The target is a bacterial four helix bundle protein, with this sequence: MHPDDPVSPREAVRSYRDLNLWKEAKILAIEVLRIADGPTLSRRRALCDQISRSAISVPSNIAEGDERCSNRDSIRFLYIARGSAAELATQLEIAHDIGALTPTEYQSTHRRLYSVNQLLGGTIRMRQERLRQEERHP

The starting binder is a nanobody (VHH), numbered sequentially along its chain: QVQLVESGGGLVQAGGSLRLSCAASGSTSRFKFAGWYRQAPGKQRELVAAIFGSELPDYADSVKGRFTLSRDNAKNTVYLQMNSLKPEDTAVYYCNVLMEDLYWGQGTQVTVSS

The predicted pose of the binder on its target:
């Protein structure tokens, strides 16, 4: 066996893409949590709590889905993560509109959230295709 | 209703060790996320250690190498082993877990004397 032999193209692409999704979601969550604990947003307790919950939920549900052996279970958790990402997007926009985020904070989190959403959509589509193949060829 | 019970805090000399624990009761759901935050008087709360799902823990730079987050899924408990404690580690430590919802502990005081 050659030590440089690549992982099979299919598994390498899935593993790499899943790693990127989780890493980006974690980076976003940490950025958002630090903003939420900052002097401006922390004074908005209800909004701060909801933002923190949404931010934590995205990478957490991605990680939960990655642990699942079945595509069906993985897709379920990825959908939960997608819902949390949509909630976070709305909550960050509200925070920005009421002056609880700086323009830089909003722009940075918005940009990273967009990237997470793109990666999440791609991962969901990949798993859906695998599930359809499984159900046709048990 | 989920309740978090934090324990293990207290007074310790610099260089000493403490083990914090946070046990969830009232739910059979497992942790999707578990984290420890700390807040010293007059300072902003900071995330000290966190674990997302079954991934390896992530740590703040100030505690890396000294603190270890672990969990016991069967007991719905998360632990923070704190070694080589410094006076700067003095704070109220809060457990934070995501199960079906996000829950916070009441906080436990850690005081590190010179």
């Amino acid at each position: 066996m050659h030590p440089d032999d690549p992982v099979s193209p299919r598994e390498a692409v899935r593993s790499y893409r899943d790693l990127n999704l989780w890493k980006e979601a974690k980076i976003l969550a940490i950025e958002v949590l630090r903003i939420a604990d900052g002097p401006t947003l922390s004074r908005r307790r209800a909004l701060c709590d909801q933002i923190s919950r949404s931010a934590i939920s995205v990478p957490s549900n991605i990680a939960e889905g990655d642990e699942r052996c079945s595509n069906r279970d993985s897709i379920r958790f990825l959908y939960i993560a997608r819902g949390s990402a949509a909630e976070l997007a709305t909550q960050l926009e509200i925070a920005h509109d009421i002056g609880a985020l700086t323009p830089t904070e909003y722009q940075s989190t918005h940009r990273r959230l967009y990237s997470v959403n793109q990666l999440l959509g791609g991962t969901i589509r990949m798993r859906q295709e695998r599930l359809r193949q499984e159900e046709r060829h048990p | 209703q989920v309740q978090l019970v934090e324990s293990g805090g207290g007074l310790v000399q610099a260089g000493g060790s403490l083990r914090l624990s946070c046990a969830a009761s009232g739910s059979t759901s497992r942790f999707k996320f578990a984290g420890w935050y700390r807040q010293a008087p007059g300072k902003q709360r900071e995330l000290v250690a966190a674990i997302f799902g079954s991934e390896l823990p992530d740590y703040a730079d100030s505690v890396k190498g000294r603190f270890t987050l672990s969990r016991d899924n069967a007991k719905n408990t998360v632990y923070l082993q704190m070694n080589s404690l410094k006076p700067e580690d003095t704070a109220v430590y809060y457990c934070n877990v995501l199960m079906e919802d996000l829950y916070w502990g009441q906080g436990t005081q850690v005081t590190v004397s010179s």

All structures and binding outcomes here are computed, and none has been tested by experiment.

What happens when the binder's CDR1 takes the substitution K32M? Computed binding goes down sharply. In the starting design, Lys32 donates a hydrogen bond to the target's Asn61, whereas the mutant has no reliable placement on the target. Methionine is about as long as lysine but uncharged and greasy, which may suit this polar patch poorly. The starting design remains the running best.

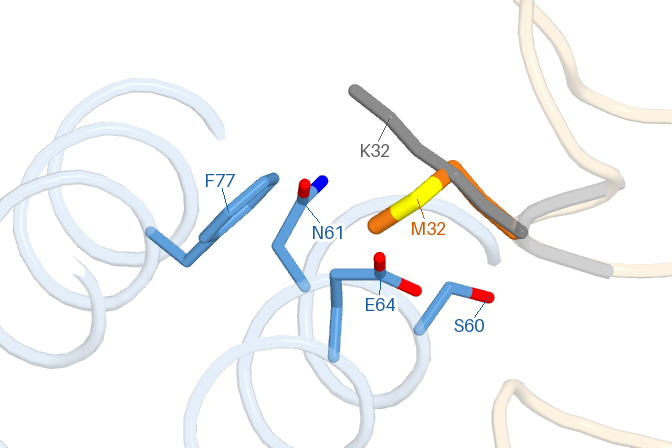
K32M laid onto the earlier pose, with the old side chain in gray, the new one in orange, and target residues including Ser60, Asn61 and Glu64 in blue. In every panel, a dashed line is a polar contact in that particular model; the description keeps to bonds found in a majority of the models.

How does the binder fare with F52K, in CDR2? Computed binding drops a long way, and the substitution is discarded. Phe52 rests against the target's Lys26 and Pro59, both of which offer hydrocarbon surface to a flat ring. With lysine, the model cannot settle on a pose. The likely costs are the loss of that ring and the arrival of a positive charge near the target's own lysine.

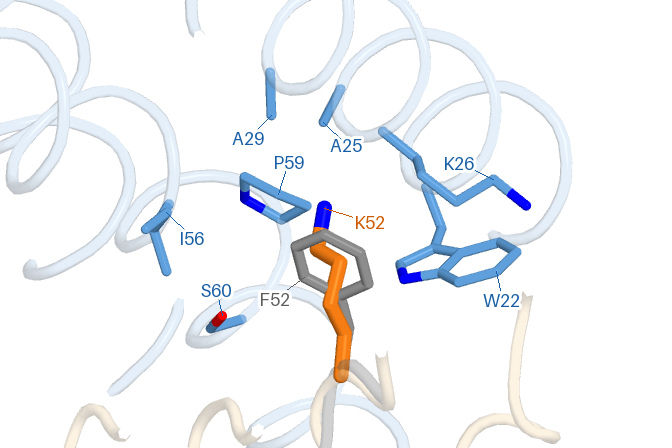
F52K laid onto the earlier pose, with target residues including Trp22, Lys26 and Pro59.

What does D101E do in CDR3? Computed binding stays about level. The binder's Asp101 forms a salt bridge with the target's Arg53, while glutamate, with the same charge and one more carbon, only grazes it. Since the bridge goes at little cost, it probably contributes little, as is common for ion pairs exposed to water. Asp101 stays.

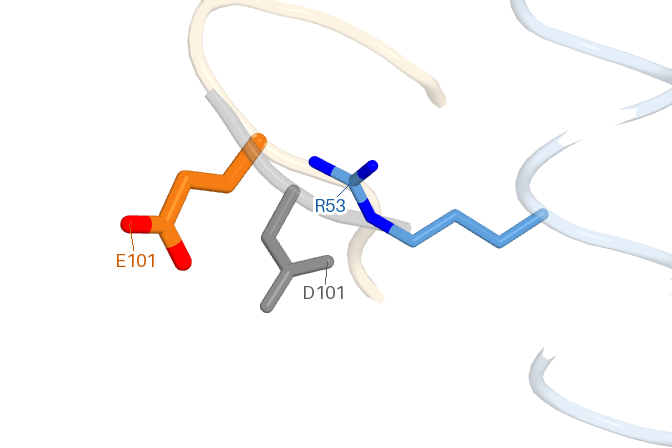
D101E beside the target's Arg53.

What is the effect of F52Y, which adds a hydroxyl to the binder's ring? Computed binding goes down, though less than with lysine. The packing of Phe52 on the target's Lys26 and Pro59 again gives way to an uncertain pose. An aromatic ring alone is evidently not enough, perhaps because the hydroxyl finds no room or no partner. Phenylalanine is retained.

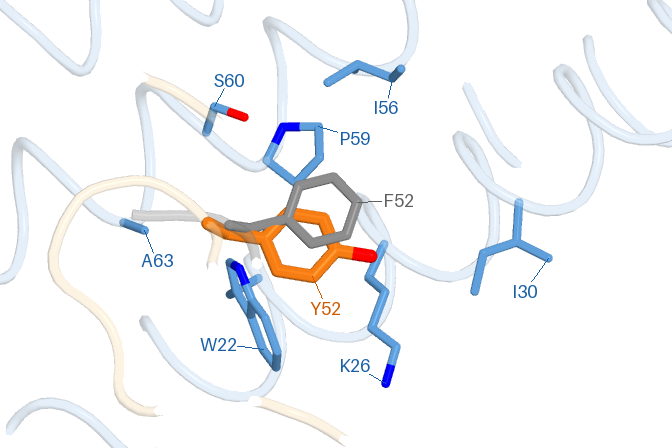
F52Y among target residues including Trp22, Lys26, Ile56 and Pro59.

Where does K32R, an exchange of one basic residue for another, leave the binder? With lower computed binding. Arg32 makes a hydrogen bond to the target's Asn61 just as Lys32 does, so the contacts do not explain the decline. The broader tip of arginine may be harder to accommodate, and the running best keeps its lysine.

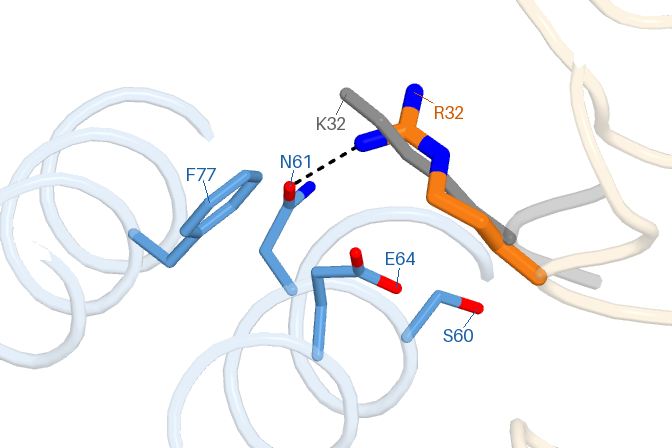
K32R near the target's Ser60, Asn61, Glu64 and Phe77.

How does F52M compare with the running best? Computed binding falls steeply, and the mutant is set aside. Methionine is hydrophobic, yet no dependable pose emerges to replace the one in which the binder's Phe52 lies on the target's Lys26 and Pro59. Together with the lysine and tyrosine mutants, this suggests that the site needs a side chain that is both flat and nonpolar.

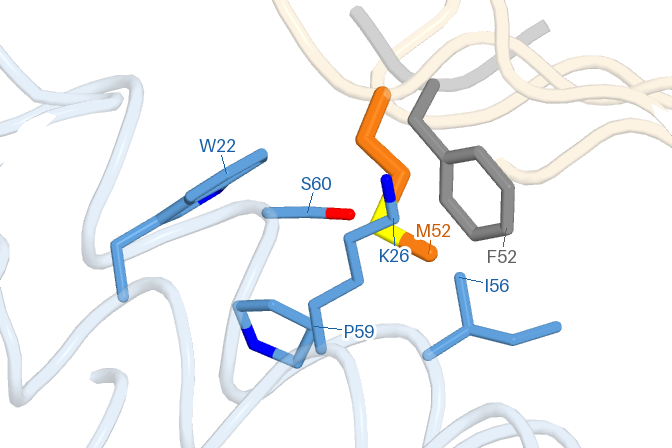
F52M with the target's Trp22, Lys26, Ile56, Pro59 and Ser60.

What follows from L56H, further along CDR2? Computed binding goes up. Neither leucine nor histidine at this binder position holds a steady contact with the target, so there is no direct explanation at the interface. A more polar residue might influence how the loop sits, but that is conjecture. The L56H mutant becomes the running best.

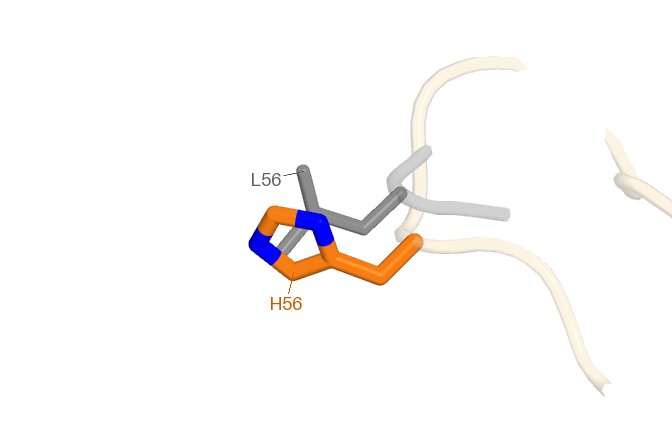
L56H, with no target residue close enough to be drawn.

What does F33W in CDR1 do to this design? It sends computed binding far down. The binder's Phe33 packs against the target's Ile56, a typical pairing of an aromatic ring with a branched hydrocarbon. With tryptophan the complex cannot be placed with confidence, plausibly because the double ring is too large for the space. Phe33 remains.

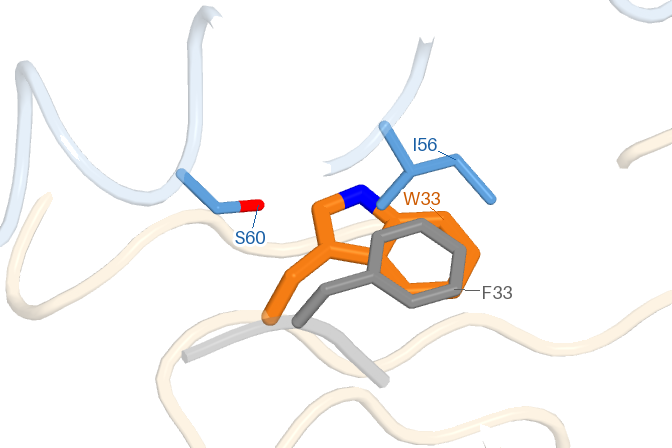
F33W beside the target's Ile56 and Ser60.

What comes of E55R, a reversal of charge in CDR2? Computed binding hardly moves. Both residues pack on the target's Trp22, and the binder's new arginine adds a salt bridge to the target's Asp66. The pairing looks attractive, but the cost of pulling water off two charges may cancel its benefit. The running best keeps Glu55.

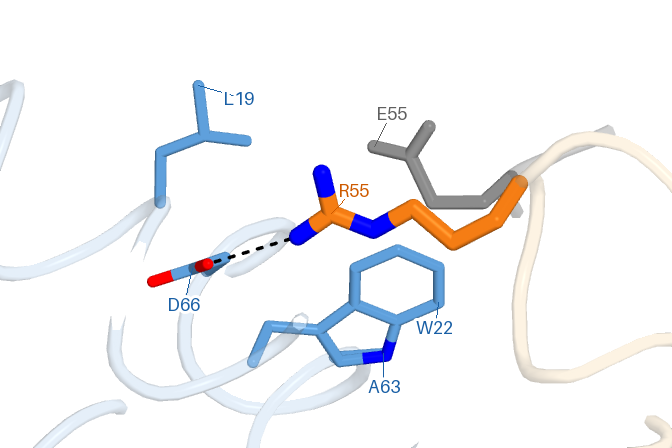
E55R with the target's Leu19, Trp22, Ala63 and Asp66.

What if K32S, E55R and P57L are made together? Computed binding rises, and this triple mutant takes over as the running best. The binder shifts on the target. Its Lys32 had bonded to the target's Asn61 and leaned on Glu64, while the small Ser32 only brushes Ser60 and Glu64, so the Asn61 bond is dispensable in this setting. At binder position 55, glutamate's contact with the target's Trp22 gives way to an arginine that packs on Glu67 and makes a backbone hydrogen bond with it. The binder's Leu57 lightly touches Trp22, where proline had no steady contact.

Elsewhere, the binder's Leu47 now meets the target's Ile30, its His56 meets Trp22, and its Phe52 trades Ala29 for Ser60. The gain may come from this reseating. No single substitution can be credited, although E55R alone made no real difference.

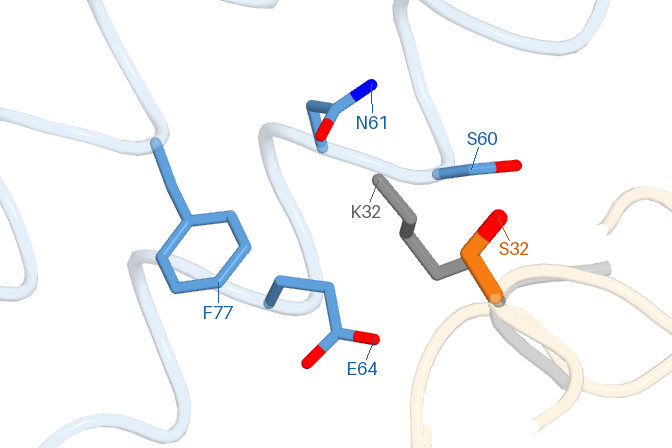
K32S, one of the three substitutions, near the target's Ser60, Asn61 and Glu64.

How does the new design respond to F33V? Computed binding goes down by a wide margin. The binder's Phe33 still lies on the target's Ile56 in the running best, but the valine mutant finds no convincing pose. Valine is nonpolar yet probably too short to cover the same surface, so both a larger and a smaller side chain have now fared badly here. The substitution is dropped.

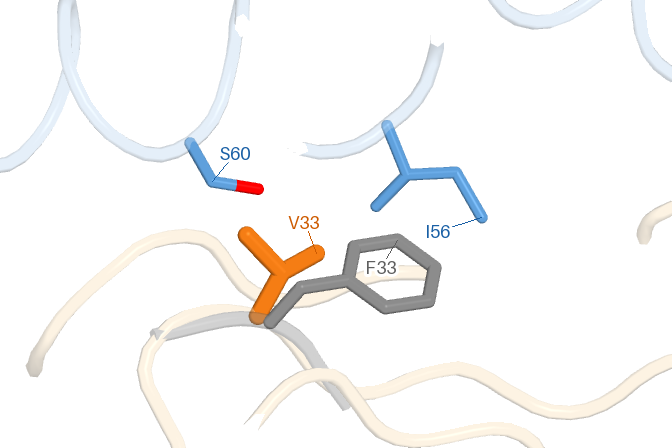
F33V laid onto the earlier pose, with the target's Ile56 and Ser60.

And what about F33Y at the same position? Computed binding goes up, making this mutant the running best. The binder's Tyr33 packs on the target's Ile56 as phenylalanine did, consistent with a preference for a single six-membered ring. Meanwhile the binder's Arg30 loses both a salt bridge to the target's Glu64 and an unfavorable approach to Arg68. These mixed changes leave the cause unclear, but they show that a hydroxyl that hurts at binder position 52 can help at 33.

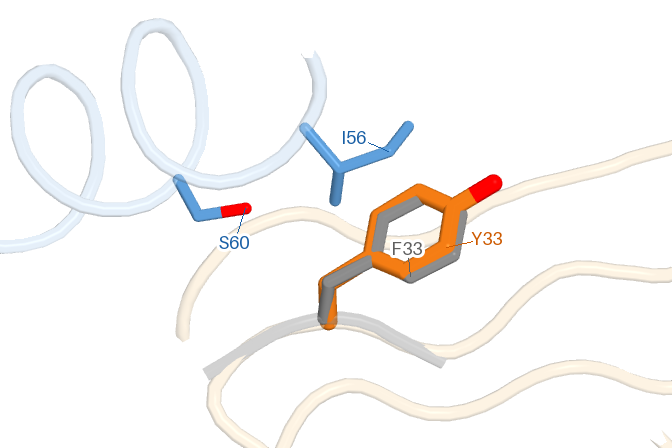
F33Y beside the target's Ile56 and Ser60.

What is the result of L98P in CDR3? A large fall in computed binding. The binder's Leu98 packs on the target's Ile56 and Ser57, and with proline the pose becomes indeterminate. Proline has less reach, lacks a backbone NH and restricts the chain, so it could both remove packing and distort the base of the loop. Leucine stays.

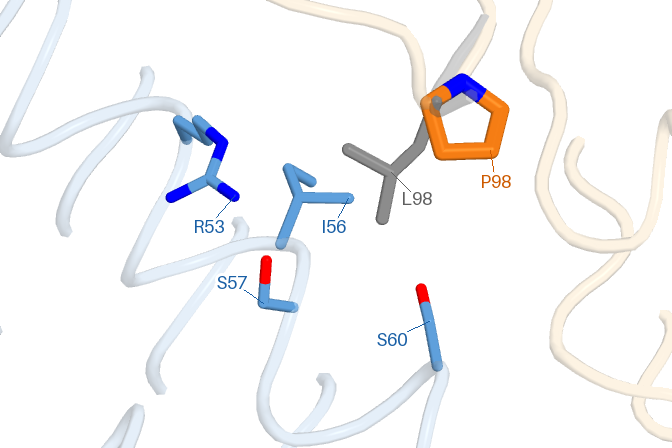
L98P laid onto the earlier pose, with the target's Arg53, Ile56, Ser57 and Ser60.

What happens with H56F, which swaps one ring for another in CDR2? Computed binding goes down heavily, and histidine is kept. By now the binder's His56 is well engaged, packing on the target's Trp22, Ala63, Asp66 and Glu67 and hydrogen bonding to both acids. Phenylalanine still touches Trp22, Ala63 and Asp66, but it has no ring nitrogens to make those bonds.

The binder also loses the packing of its Phe52 on the target's Ser60 and of its Arg55 on Glu67. Salt bridges appear from its Arg30 to the target's Glu64 and from its Arg55 to Asp66, without making up the loss. The polar atoms of histidine seem to be what this acidic spot rewards.

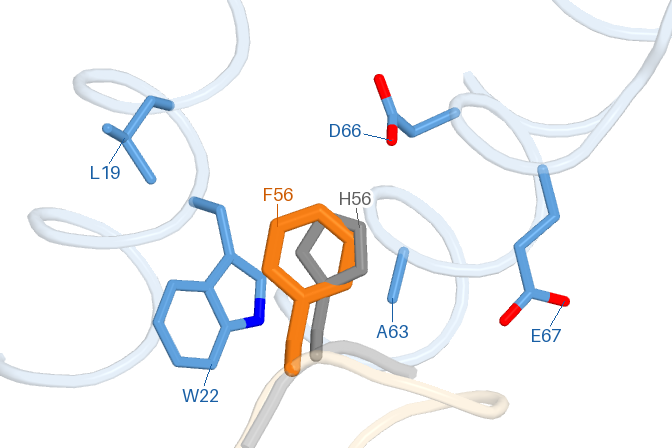
H56F among target residues including Trp22, Ala63, Asp66 and Glu67.

What does G53L bring to CDR2? Much lower computed binding. The binder's Gly53 skims the target's Ser60, Ala63, Glu64 and Glu67. Leucine packs on Glu64, but the binder moves and its Ser54 loses a hydrogen bond to Glu67. Having no side chain probably lets glycine bring the loop close to the helix, and added bulk displaces it. Gly53 is retained.

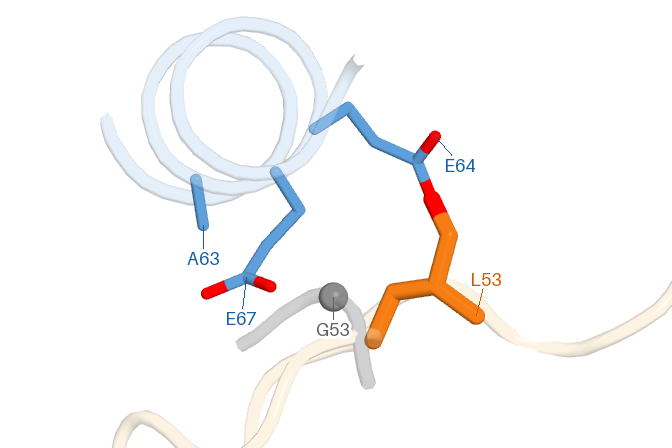
G53L against the target's Ala63, Glu64 and Glu67.

How do G53V, L57I and E100Q perform as a set? Computed binding declines sharply, and none is carried forward. The binder's Val53 presses on the target's Ala63, Glu64 and Glu67, which glycine only skimmed. Its Ile57 loses leucine's light touch on Trp22, and its Gln100, in CDR3, makes a backbone hydrogen bond with the target's Arg53, which glutamate only grazed. The binder's Arg30 also comes near the like-charged Arg68 of the target. Given the G53L result, crowding at binder position 53 is a reasonable suspect, though this mutant does not isolate it.

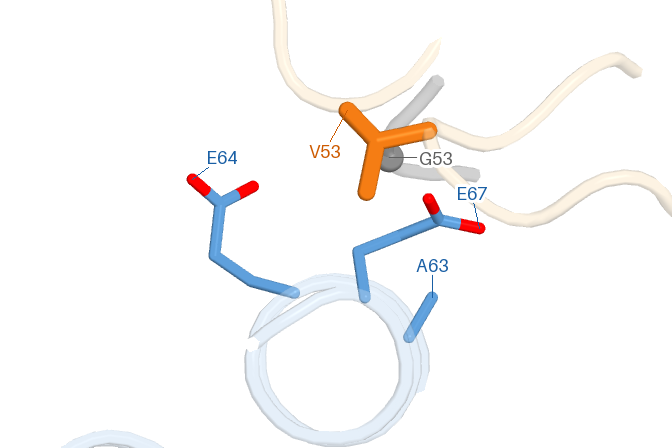
G53V, one of the three substitutions, against the target's Ala63, Glu64 and Glu67.

What do G53N, R55K and D58K do when combined in CDR2? Computed binding ends up far lower, so the running best is unchanged. No trustworthy pose remains to show the new contacts. Asparagine adds bulk where the binder's Gly53 lay close to the helix, and lysine replaces the arginine that held the target's Glu67. D58K removes the binder's packing and salt bridge with the target's Lys26 and could set two positive charges side by side. Any of these might contribute.

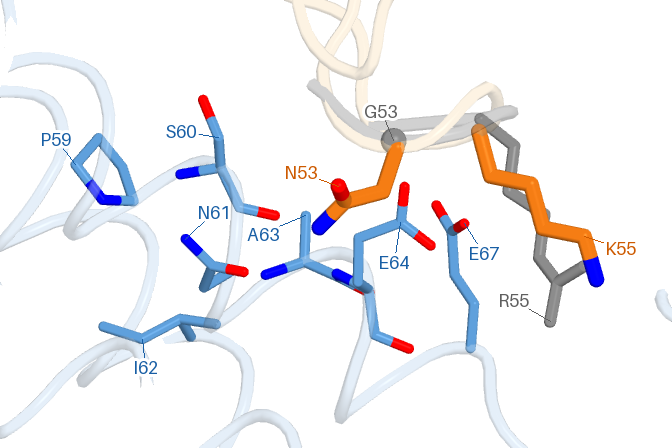
G53N and R55K laid onto the earlier pose, with target residues including Ser60, Ala63, Glu64 and Glu67.

How does a mutant with Y33M, F52V and D58E fare? Computed binding goes down greatly, and all three are discarded. The binder gives up the ring of Tyr33 on the target's Ile56, and that of Phe52 on Trp22, Lys26, Pro59 and Ser60. Glutamate keeps the charge that the binder's Asp58 offered to Lys26, on a longer side chain. The pose is too uncertain to read. Losing both rings is a likely cause, in line with earlier mutants, but the effect of D58E cannot be separated.

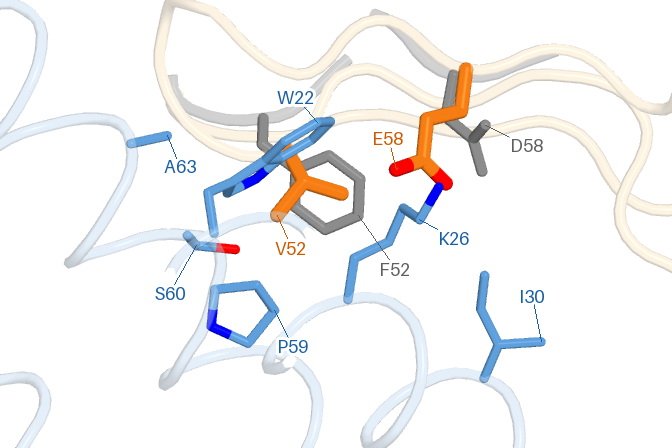
F52V and D58E laid onto the earlier pose, with target residues including Trp22, Lys26, Pro59 and Ser60.

The best design overall carries K32S, F33Y, E55R, L56H and P57L. Its computed binding is far above that of the start, and its interface is predicted with confidence. Its sequence is: QVQLVESGGGLVQAGGSLRLSCAASGSTSRFSYAGWYRQAPGKQRELVAAIFGSRHLDYADSVKGRFTLSRDNAKNTVYLQMNSLKPEDTAVYYCNVLMEDLYWGQGTQVTVSS

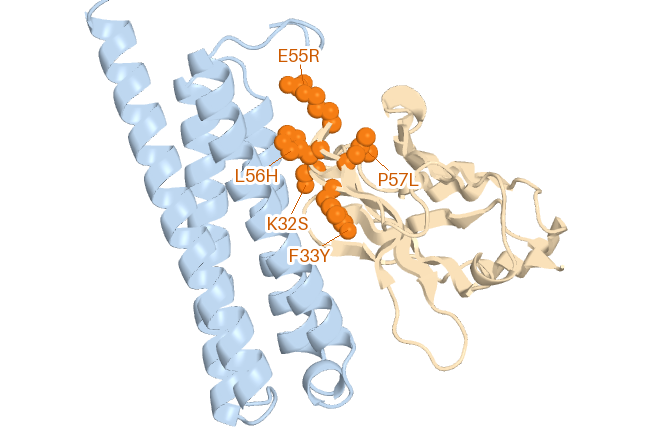
The final complex, with the target in pale blue, the binder in pale orange and the side chains that differ from the start as orange spheres.

The predictions favor a binder that lays well-fitted rings and hydrocarbon on this helical surface. Binder position 52 calls for phenylalanine, against the target's Trp22, Lys26, Pro59 and Ser60. The target's Ile56 is covered by the binder's Leu98 and Leu102 and by a single ring at position 33, preferably tyrosine. At the target's acidic Asp66 and Glu67, the favored arrangement is the binder's hydrogen-bonding His56, supported by Ser54 and Arg55, with glycine at 53 to allow a close approach.

The binder's Asp58 pairs with the target's Lys26, and its framework residues Tyr37, Gln44, Arg45 and Leu47 meet the target's Leu33, Arg34, Asp37 and Ile30, respectively, though none of these binder residues was varied alone. The predictions argue against replacing the binder's Phe52, and against a much larger or smaller residue at 33, bulk at 53, a nonpolar ring at 56, proline at 98, and methionine or arginine at 32. They also give little reason to chase extra salt bridges, which count for less here than fit and well-placed hydrogen bonds appear to.